# Mutations in a minibinder against a DUF3293 protein

The target is a DUF3293 domain-containing protein from a Xanthomonadales bacterium.

Target sequence: MNAIVRPVASREVELRRAFLGSRYQLQLAGEWLDLSLEESNRALLPWLSGDACWAVIGAVNPGARRYPERLNDRRHAALRARCRREGLVVWPARGMAADGSWVEAAWWLSCPDLRGIDHLACRFGQRAVIWGRGGGPAQLRGYPAFTAELDAK

Starting binder sequence: DLDELKGLSDFDKFPNLKLFYYELKDEYEDNGGKATKKQIKKVDKIYKEFKKLYKKVFEGGENEDFDEDDLYQLKINYKNIKKLRKAMKK

Computed backbone of the complex, before any changes:
């Protein structure tokens, strides 16, 4: 047995770190709105039915690996097309580095519950999505079967 | 198109093969569960690529990028493409 074992950071720790280092925005009425991780997102309420779930879901760079732009564009369009097929309305969204060094296109959508969100994420090989309920704060949901609720942070 | 996957690692091919499977499954269901000759050719191509990937990862040990969940998902999706192909060829 090797006396030196290099620990591997847990998947949840890695996802939480990426989430905390990112911004998530939704375009409503021609303006980009930051989705709050710590406070409510009451600006969303006119666009939601009741206490619906909502999510920012991306199809680009699955597994957090850089893909060629052409393939990412194809995947981004495919996600929108799938949402339309399911009768879901989507709005432009994006994830981005807090320092602005990168931007990834995504879609904002709402579903009655998390099952619709989970199905889309799984279909497109996403390790996590940003989601919320009603006007509540954004939360991280990881895949596979763990719910990566952010700590009280 | 499978040509879009040329040059990608096995790990990077998998999420795209999965997407192509779902798109083909949708086309098949839109056609009332009756496969066209074109769809059968597509499913055979996707199946061949999934089979090659599965063998490299599970039999060839080429799995350094795949964590436990990735391996589980590859098994499930390989089973899925096999089912779809069988259904189309009935």
């Amino acid at each position: 047995m090797n006396a030196i074992v290099r620990p591997v950071a847990s998947r949840e720790v890695e996802l939480r770190r990426a989430f905390l280092g990112s911004r998530y925005q939704l375009q409503l009425a021609g303006e980009w709105l930051d989705l709050s991780l710590e406070e409510s997102n009451r600006a969303l309420l006119p666009w939601l039915s009741g206490d619906a779930c909502w999510a920012v879901i991306g199809a680009v760079n699955p597994g957090a690996r850089r893909y060629p732009e052409r393939l990412n564009d194809r995947r981004h369009a495919a996600l929108r097309a799938r949402c339309r097929r399911e009768g879901l309305v989507v709005w432009p969204a994006r994830g981005m580095a807090a320092d602005g060094s990168w931007v990834e296109a995504a879609w904002w959508l709402s579903c009655p519950d998390l099952r619709g969100i989970d199905h889309l994420a799984c279909r497109f090989g996403q390790r996590a999505v940003i989601w919320g309920r009603g006007g509540g704060p954004a939360q991280l949901r990881g895949y596979p079967a763990f719910t990566a609720e952010l700590d009280a942070k | 198109d499978l040509d879009e996957l040329k040059g990608l690692s096995d790990f990077d091919k998998f999420p795209n093969l999965k997407l192509f499977y779902y798109e083909l499954k949708d086309e098949y269901e839109d056609n009332g569960g009756k496969a066209t000759k074109k769809q059968i050719k597509k499913v055979d191509k996707i199946y061949k690529e999934f089979k090659k990937l599965y063998k490299k990862v599970f039999e060839g040990g080429e799995n350094e990028d795949f964590d436990e969940d990735d391996l589980y998902q590859l098994k499930i999706n390989y089973k899925n493409i096999k089912k779809l192909r069988k259904a189309m060829k009935k």

All structures and binding effects described here are predicted by computation, not measured in a laboratory.

## D70E

The binder mutation D70E raises predicted affinity over the starting design. In the binder's helix 3, D70 forms a salt bridge with target R127, whereas E70 pairs with target R65. Glutamate keeps the charge and adds a methylene, so its longer reach may explain the gain. Binder D12 gives up its own salt bridge to that arginine, while binder P15 and N16 settle against target Y67. This variant becomes the reference, the best design so far, on which new mutations are made and judged.

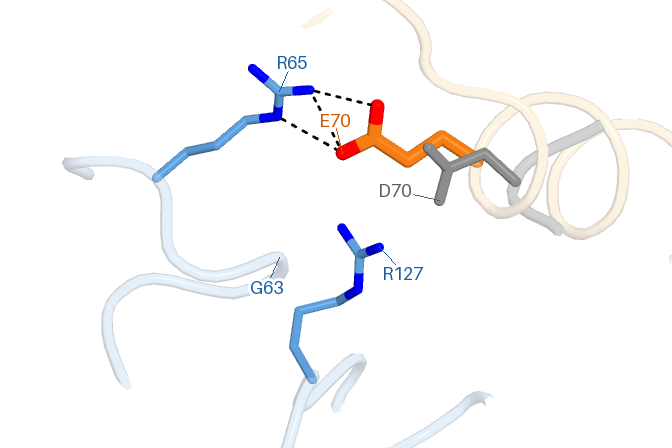
D70E, with the old side chain in gray, the new one in orange, and target G63, R65 and R127 in blue. Each close-up shows one of several predicted models, with close polar atoms joined by dashes; a bond that most other predictions lack is treated as absent in the text.

## F11R+Q73V

F11R+Q73V comes out behind the reference in the prediction and is dropped. Binder F11, in helix 1, rests against target R65. Arginine keeps that contact but brings two positive charges together, and the binder shifts on the target. Binder position 73, in helix 3, has no lasting target contact as either residue. Charge repulsion and valine's poor fit to helices are both plausible costs, which this variant cannot separate.

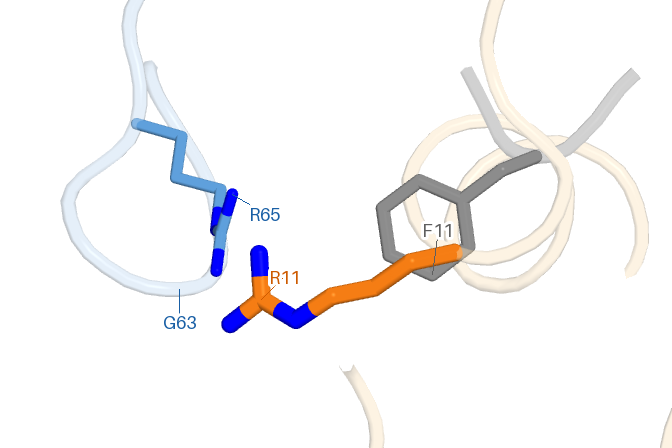
F11R beside target G63 and R65.

## L19D

With L19D, predicted affinity falls sharply, so the leucine stays. From helix 1, binder L19 lies against target R75, A78 and F124. Aspartate trades this packing for a salt bridge with R75. The binder moves, and its D12 and P15 lose backbone hydrogen bonds to target Y67 and R75, respectively. In this reference, the new charge pair apparently cannot make up for the lost nonpolar contact.

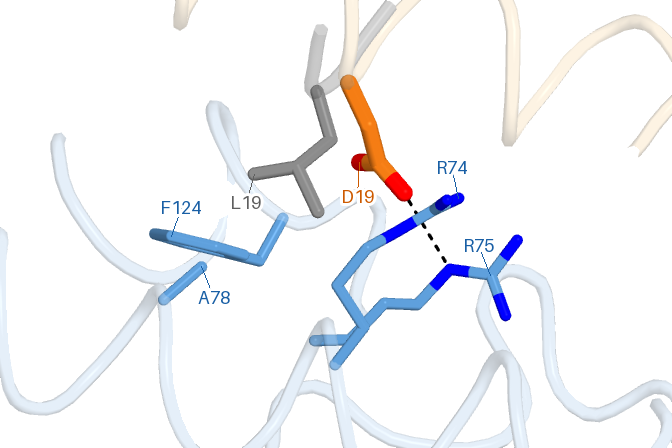
L19D with target R74, R75, A78 and F124.

## L8W+D26E

The L8W+D26E variant is much less likely to bind, by the model, and is set aside. Binder L8, in a loop, touches target L71, while D26 in helix 1 forms salt bridges with target R82, R85 and R123. The variant cannot be placed reliably on the target, so its contacts are unknown. Tryptophan may crowd the loop, or glutamate may carry the charge too far to suit the arginine cluster.

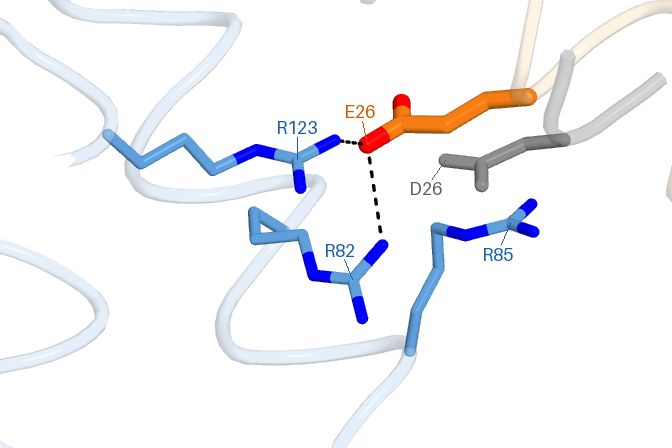
D26E with target R82, R85 and R123.

## P15V+N16V

P15V+N16V is predicted to be strongly deleterious, and the reference stands. Both positions lie in the binder's helix 1. P15 contacts target P62 and Y67 and makes a backbone hydrogen bond to R75, while N16 hydrogen bonds to target Y67 and R75. No dependable arrangement emerges for the variant. Valine's side chain cannot form hydrogen bonds, and adjacent branched residues may strain the helix, but neither mutation can be singled out.

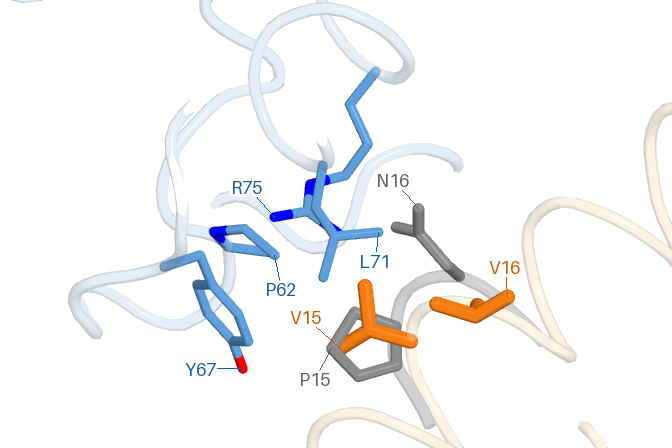
P15V+N16V near target P62, Y67, L71 and R75.

## F11W

Predicted affinity falls with F11W, which is not kept. In helix 1, the binder's tryptophan leans on target R65 just as phenylalanine does, so the larger ring finds no new partner. The contacts do not explain the loss.

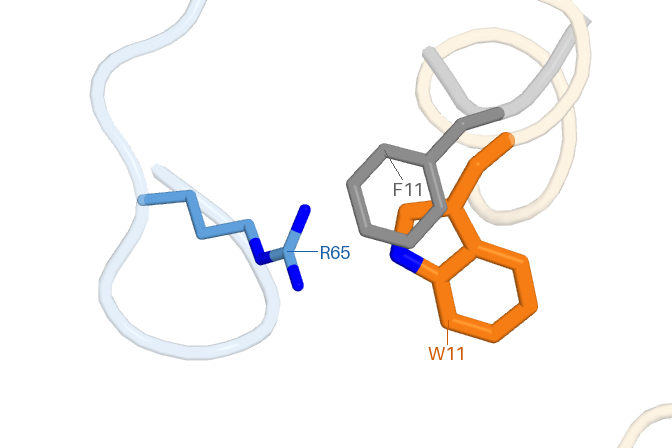
F11W next to target R65.

## N16L+K18S

N16L+K18S, both in the binder's helix 1, comes out far behind in the prediction and is discarded. Leucine gives up asparagine's hydrogen bonds to target Y67 and R75 and lies against L71 and R74 instead. Binder K18 hydrogen bonds to the backbone of target C122 and runs along R123, whereas serine only grazes R123. The binder also shifts. Losing polar anchors on two separate stretches of the target is a likely cause.

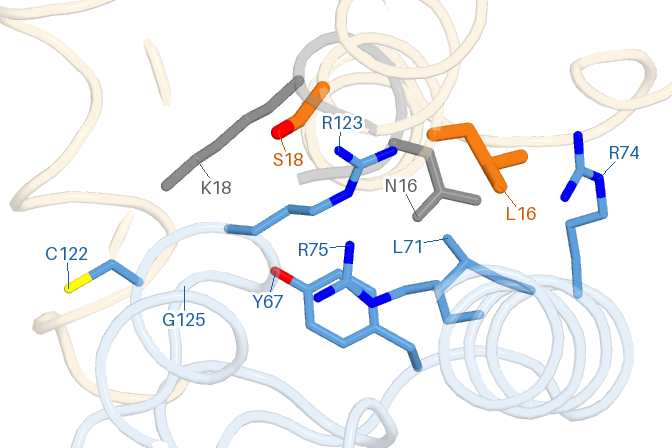
N16L+K18S with target Y67, L71, R74, R75, C122 and R123.

## D12S+K18N

By the model, D12S+K18N is less likely to bind, leaving the reference unchanged. Serine at binder position 12 in helix 1 preserves the backbone hydrogen bond to target Y67. Asparagine at 18 scarcely reaches target C122 and R123, and binder D26 loses its salt bridge with target R85. Both short replacements for K18 suggest that its length matters, though neither is tested alone.

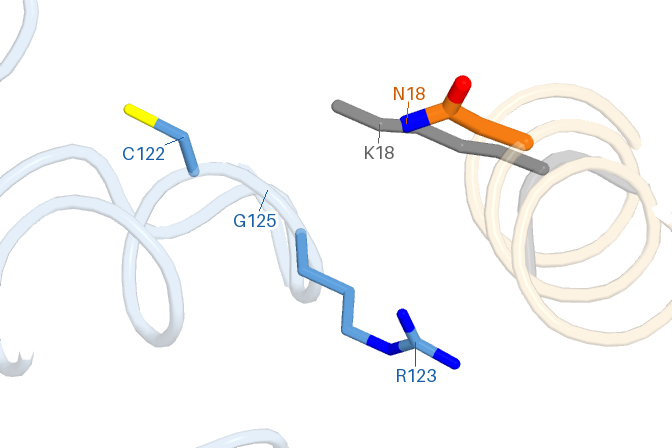
K18N with target C122, R123 and G125.

## F11M+D26Y

F11M+D26Y lowers predicted affinity greatly and is rejected. It replaces both the binder ring that rests on target R65 and the carboxylate that engages target R82, R85 and R123. The resulting complex is too uncertain to read contacts from. Tyrosine cannot form those salt bridges, a plausible cost, although methionine may contribute too.

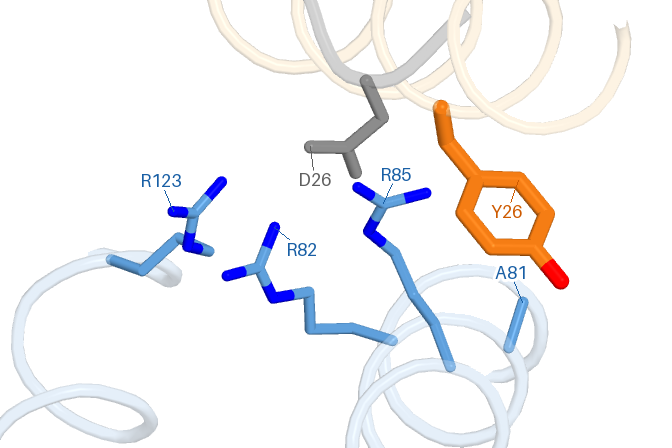
D26Y with target A81, R82, R85 and R123.

## L5M+F20L

L5M+F20L is predicted to be roughly neutral and is not adopted. Binder L5, in a loop, only brushes target L71, and methionine makes no persistent contact. In helix 1, binder position 20 skims target R74 as either phenylalanine or leucine. These peripheral sites seem to tolerate such hydrophobic swaps.

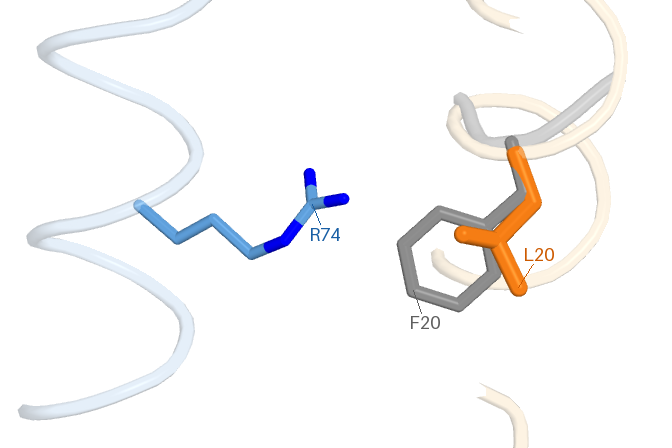
F20L beside target R74.

## Y72V

Y72V falls far behind in the prediction, so the tyrosine is retained. Neither residue at this site in the binder's helix 3 keeps contact with the target, so direct contacts do not explain the result. Elsewhere, binder N16 loses packing against target Y67 and R75. The tyrosine may support the binder's own fold, but that is conjecture.

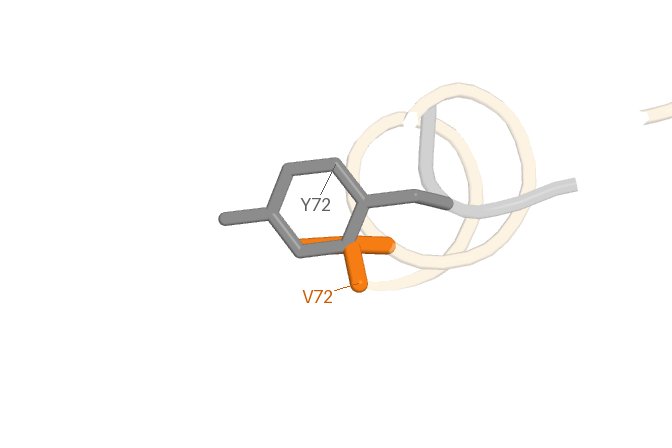
Y72V, with no target residue close enough to be drawn.

## L19G

L19G makes binding much less likely, by the model, and is not carried forward. Glycine removes the binder side chain that meets target R75, A78 and F124, and the variant has no trustworthy placement. It offers no salt bridge in exchange, as aspartate does, and its flexibility may also loosen helix 1.

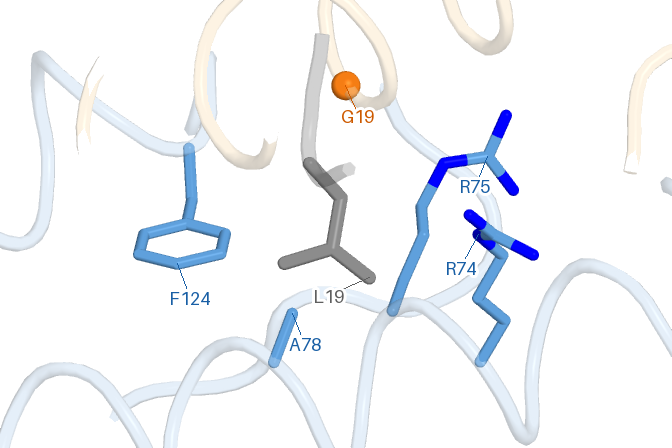
L19G with target R74, R75, A78 and F124.

## F11R+P15W

Predicted affinity rises with F11R+P15W, and this variant becomes the reference. In helix 1, binder W15 keeps proline's contacts with target P62 and Y67 and the backbone hydrogen bond to R75, while its broad ring also reaches target G63, G125 and F146. Binder R11 still lies against target R65, despite the like charge, and adds a hydrogen bond to the backbone of target P62.

The wider packing makes tryptophan an appealing explanation, especially since F11R comes out behind when paired with Q73V. Yet the arginine gains a bond here too, and neither mutation is isolated, so the credit belongs to the pair.

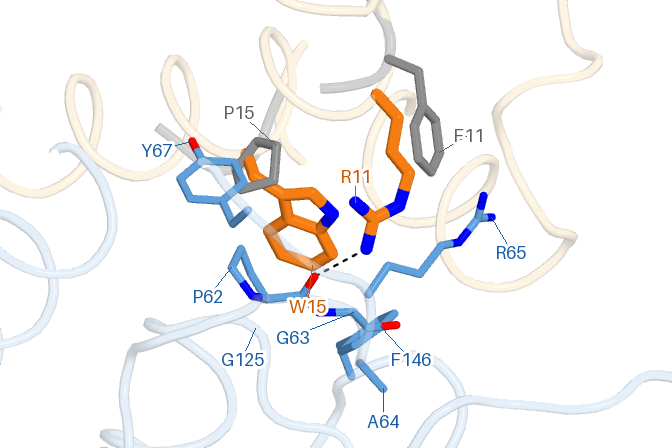
F11R+P15W with target P62, G63, R65, Y67, G125 and F146.

## R11V+E70L

The binder mutations R11V+E70L are predicted to be highly deleterious against the new reference, and neither is kept. Valine still touches target R65 but loses the hydrogen bond to the P62 backbone. Binder E70 now rests on target F146, whereas leucine finds no stable partner. Binder W15 also loses F146, and binder D69 its salt bridge with target R127. Together, the two polar residues may help seat the binder against these target loops.

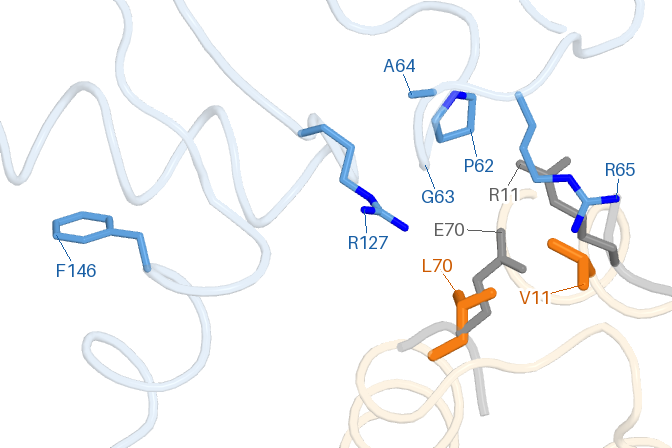
R11V+E70L with target P62, R65, R127 and F146.

## L19D+Q73V

L19D+Q73V comes out about level in the prediction, so the reference holds. Binder L19, now resting only on target F124, gives way to an aspartate that lies along target R75 and forms a salt bridge with it. Valine at binder position 73 keeps glutamine's contact with target F146 but loses its hydrogen bond to the A145 backbone.

L19D alone is very costly in the earlier reference. Perhaps W15 now supplies enough packing to make the leucine dispensable, although Q73V or F11R could also play a part. A mutation's effect depends on the sequence around it.

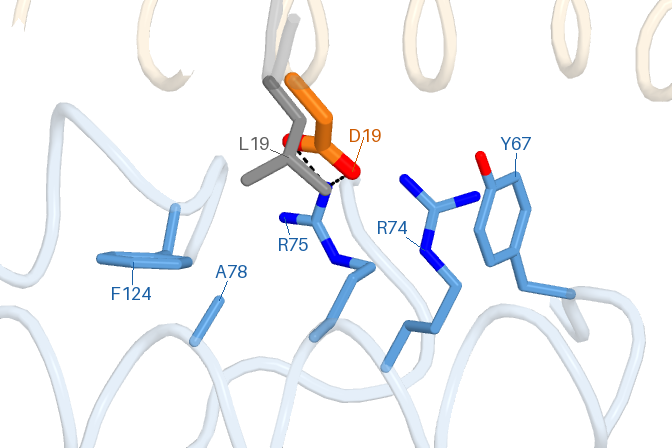
L19D with target Y67, R74, R75, A78 and F124.

## The design with F11R+P15W+D70E

The best design overall carries F11R+P15W+D70E and comes out far ahead of the start in the prediction.

Final binder sequence: DLDELKGLSDRDKFWNLKLFYYELKDEYEDNGGKATKKQIKKVDKIYKEFKKLYKKVFEGGENEDFDEDELYQLKINYKNIKKLRKAMKK

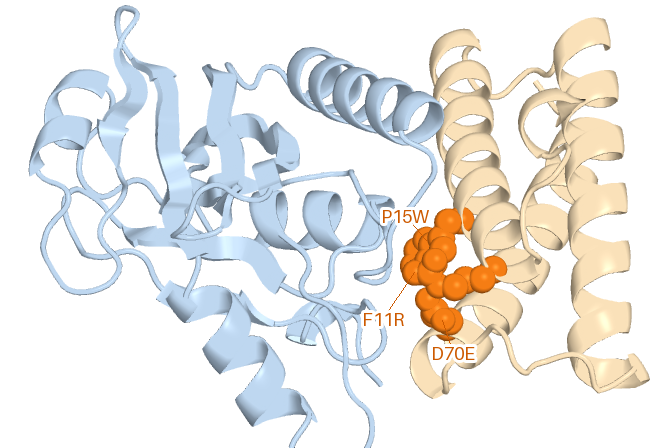
The whole final complex, with the target in pale blue, the binder in pale orange and the side chains of F11R+P15W+D70E as orange spheres.

## What this target wants from a binder

The predictions favor acidic residues facing the target's many arginines. In helix 1, binder D26 engages target R82, R85 and R123, binder D30 joins it at R85, and binder E23 pairs with target R74, as does loop residue E4. Binder D67 and D69 meet target R127. At binder position 70, glutamate is preferred to aspartate, and in the final complex it helps helix 3 cover target F146.

They also favor a large aromatic at binder position 15, spanning target P62, Y67 and F146, together with an arginine at 11 that bonds to the target backbone. A long hydrogen bond donor at binder position 18 and asparagine at 16 appear worth keeping, though the evidence comes from paired mutations. Leucine is the safest choice at 19, with aspartate tolerated only in the later background alongside Q73V.

On the binder, the predictions argue against glycine at 19, valine at 72 and tryptophan at 11, and against the tested pairs that replace D26, shorten K18, make 16 hydrophobic or make both 11 and 70 aliphatic. Peripheral positions 5 and 20 leave room for conservative change.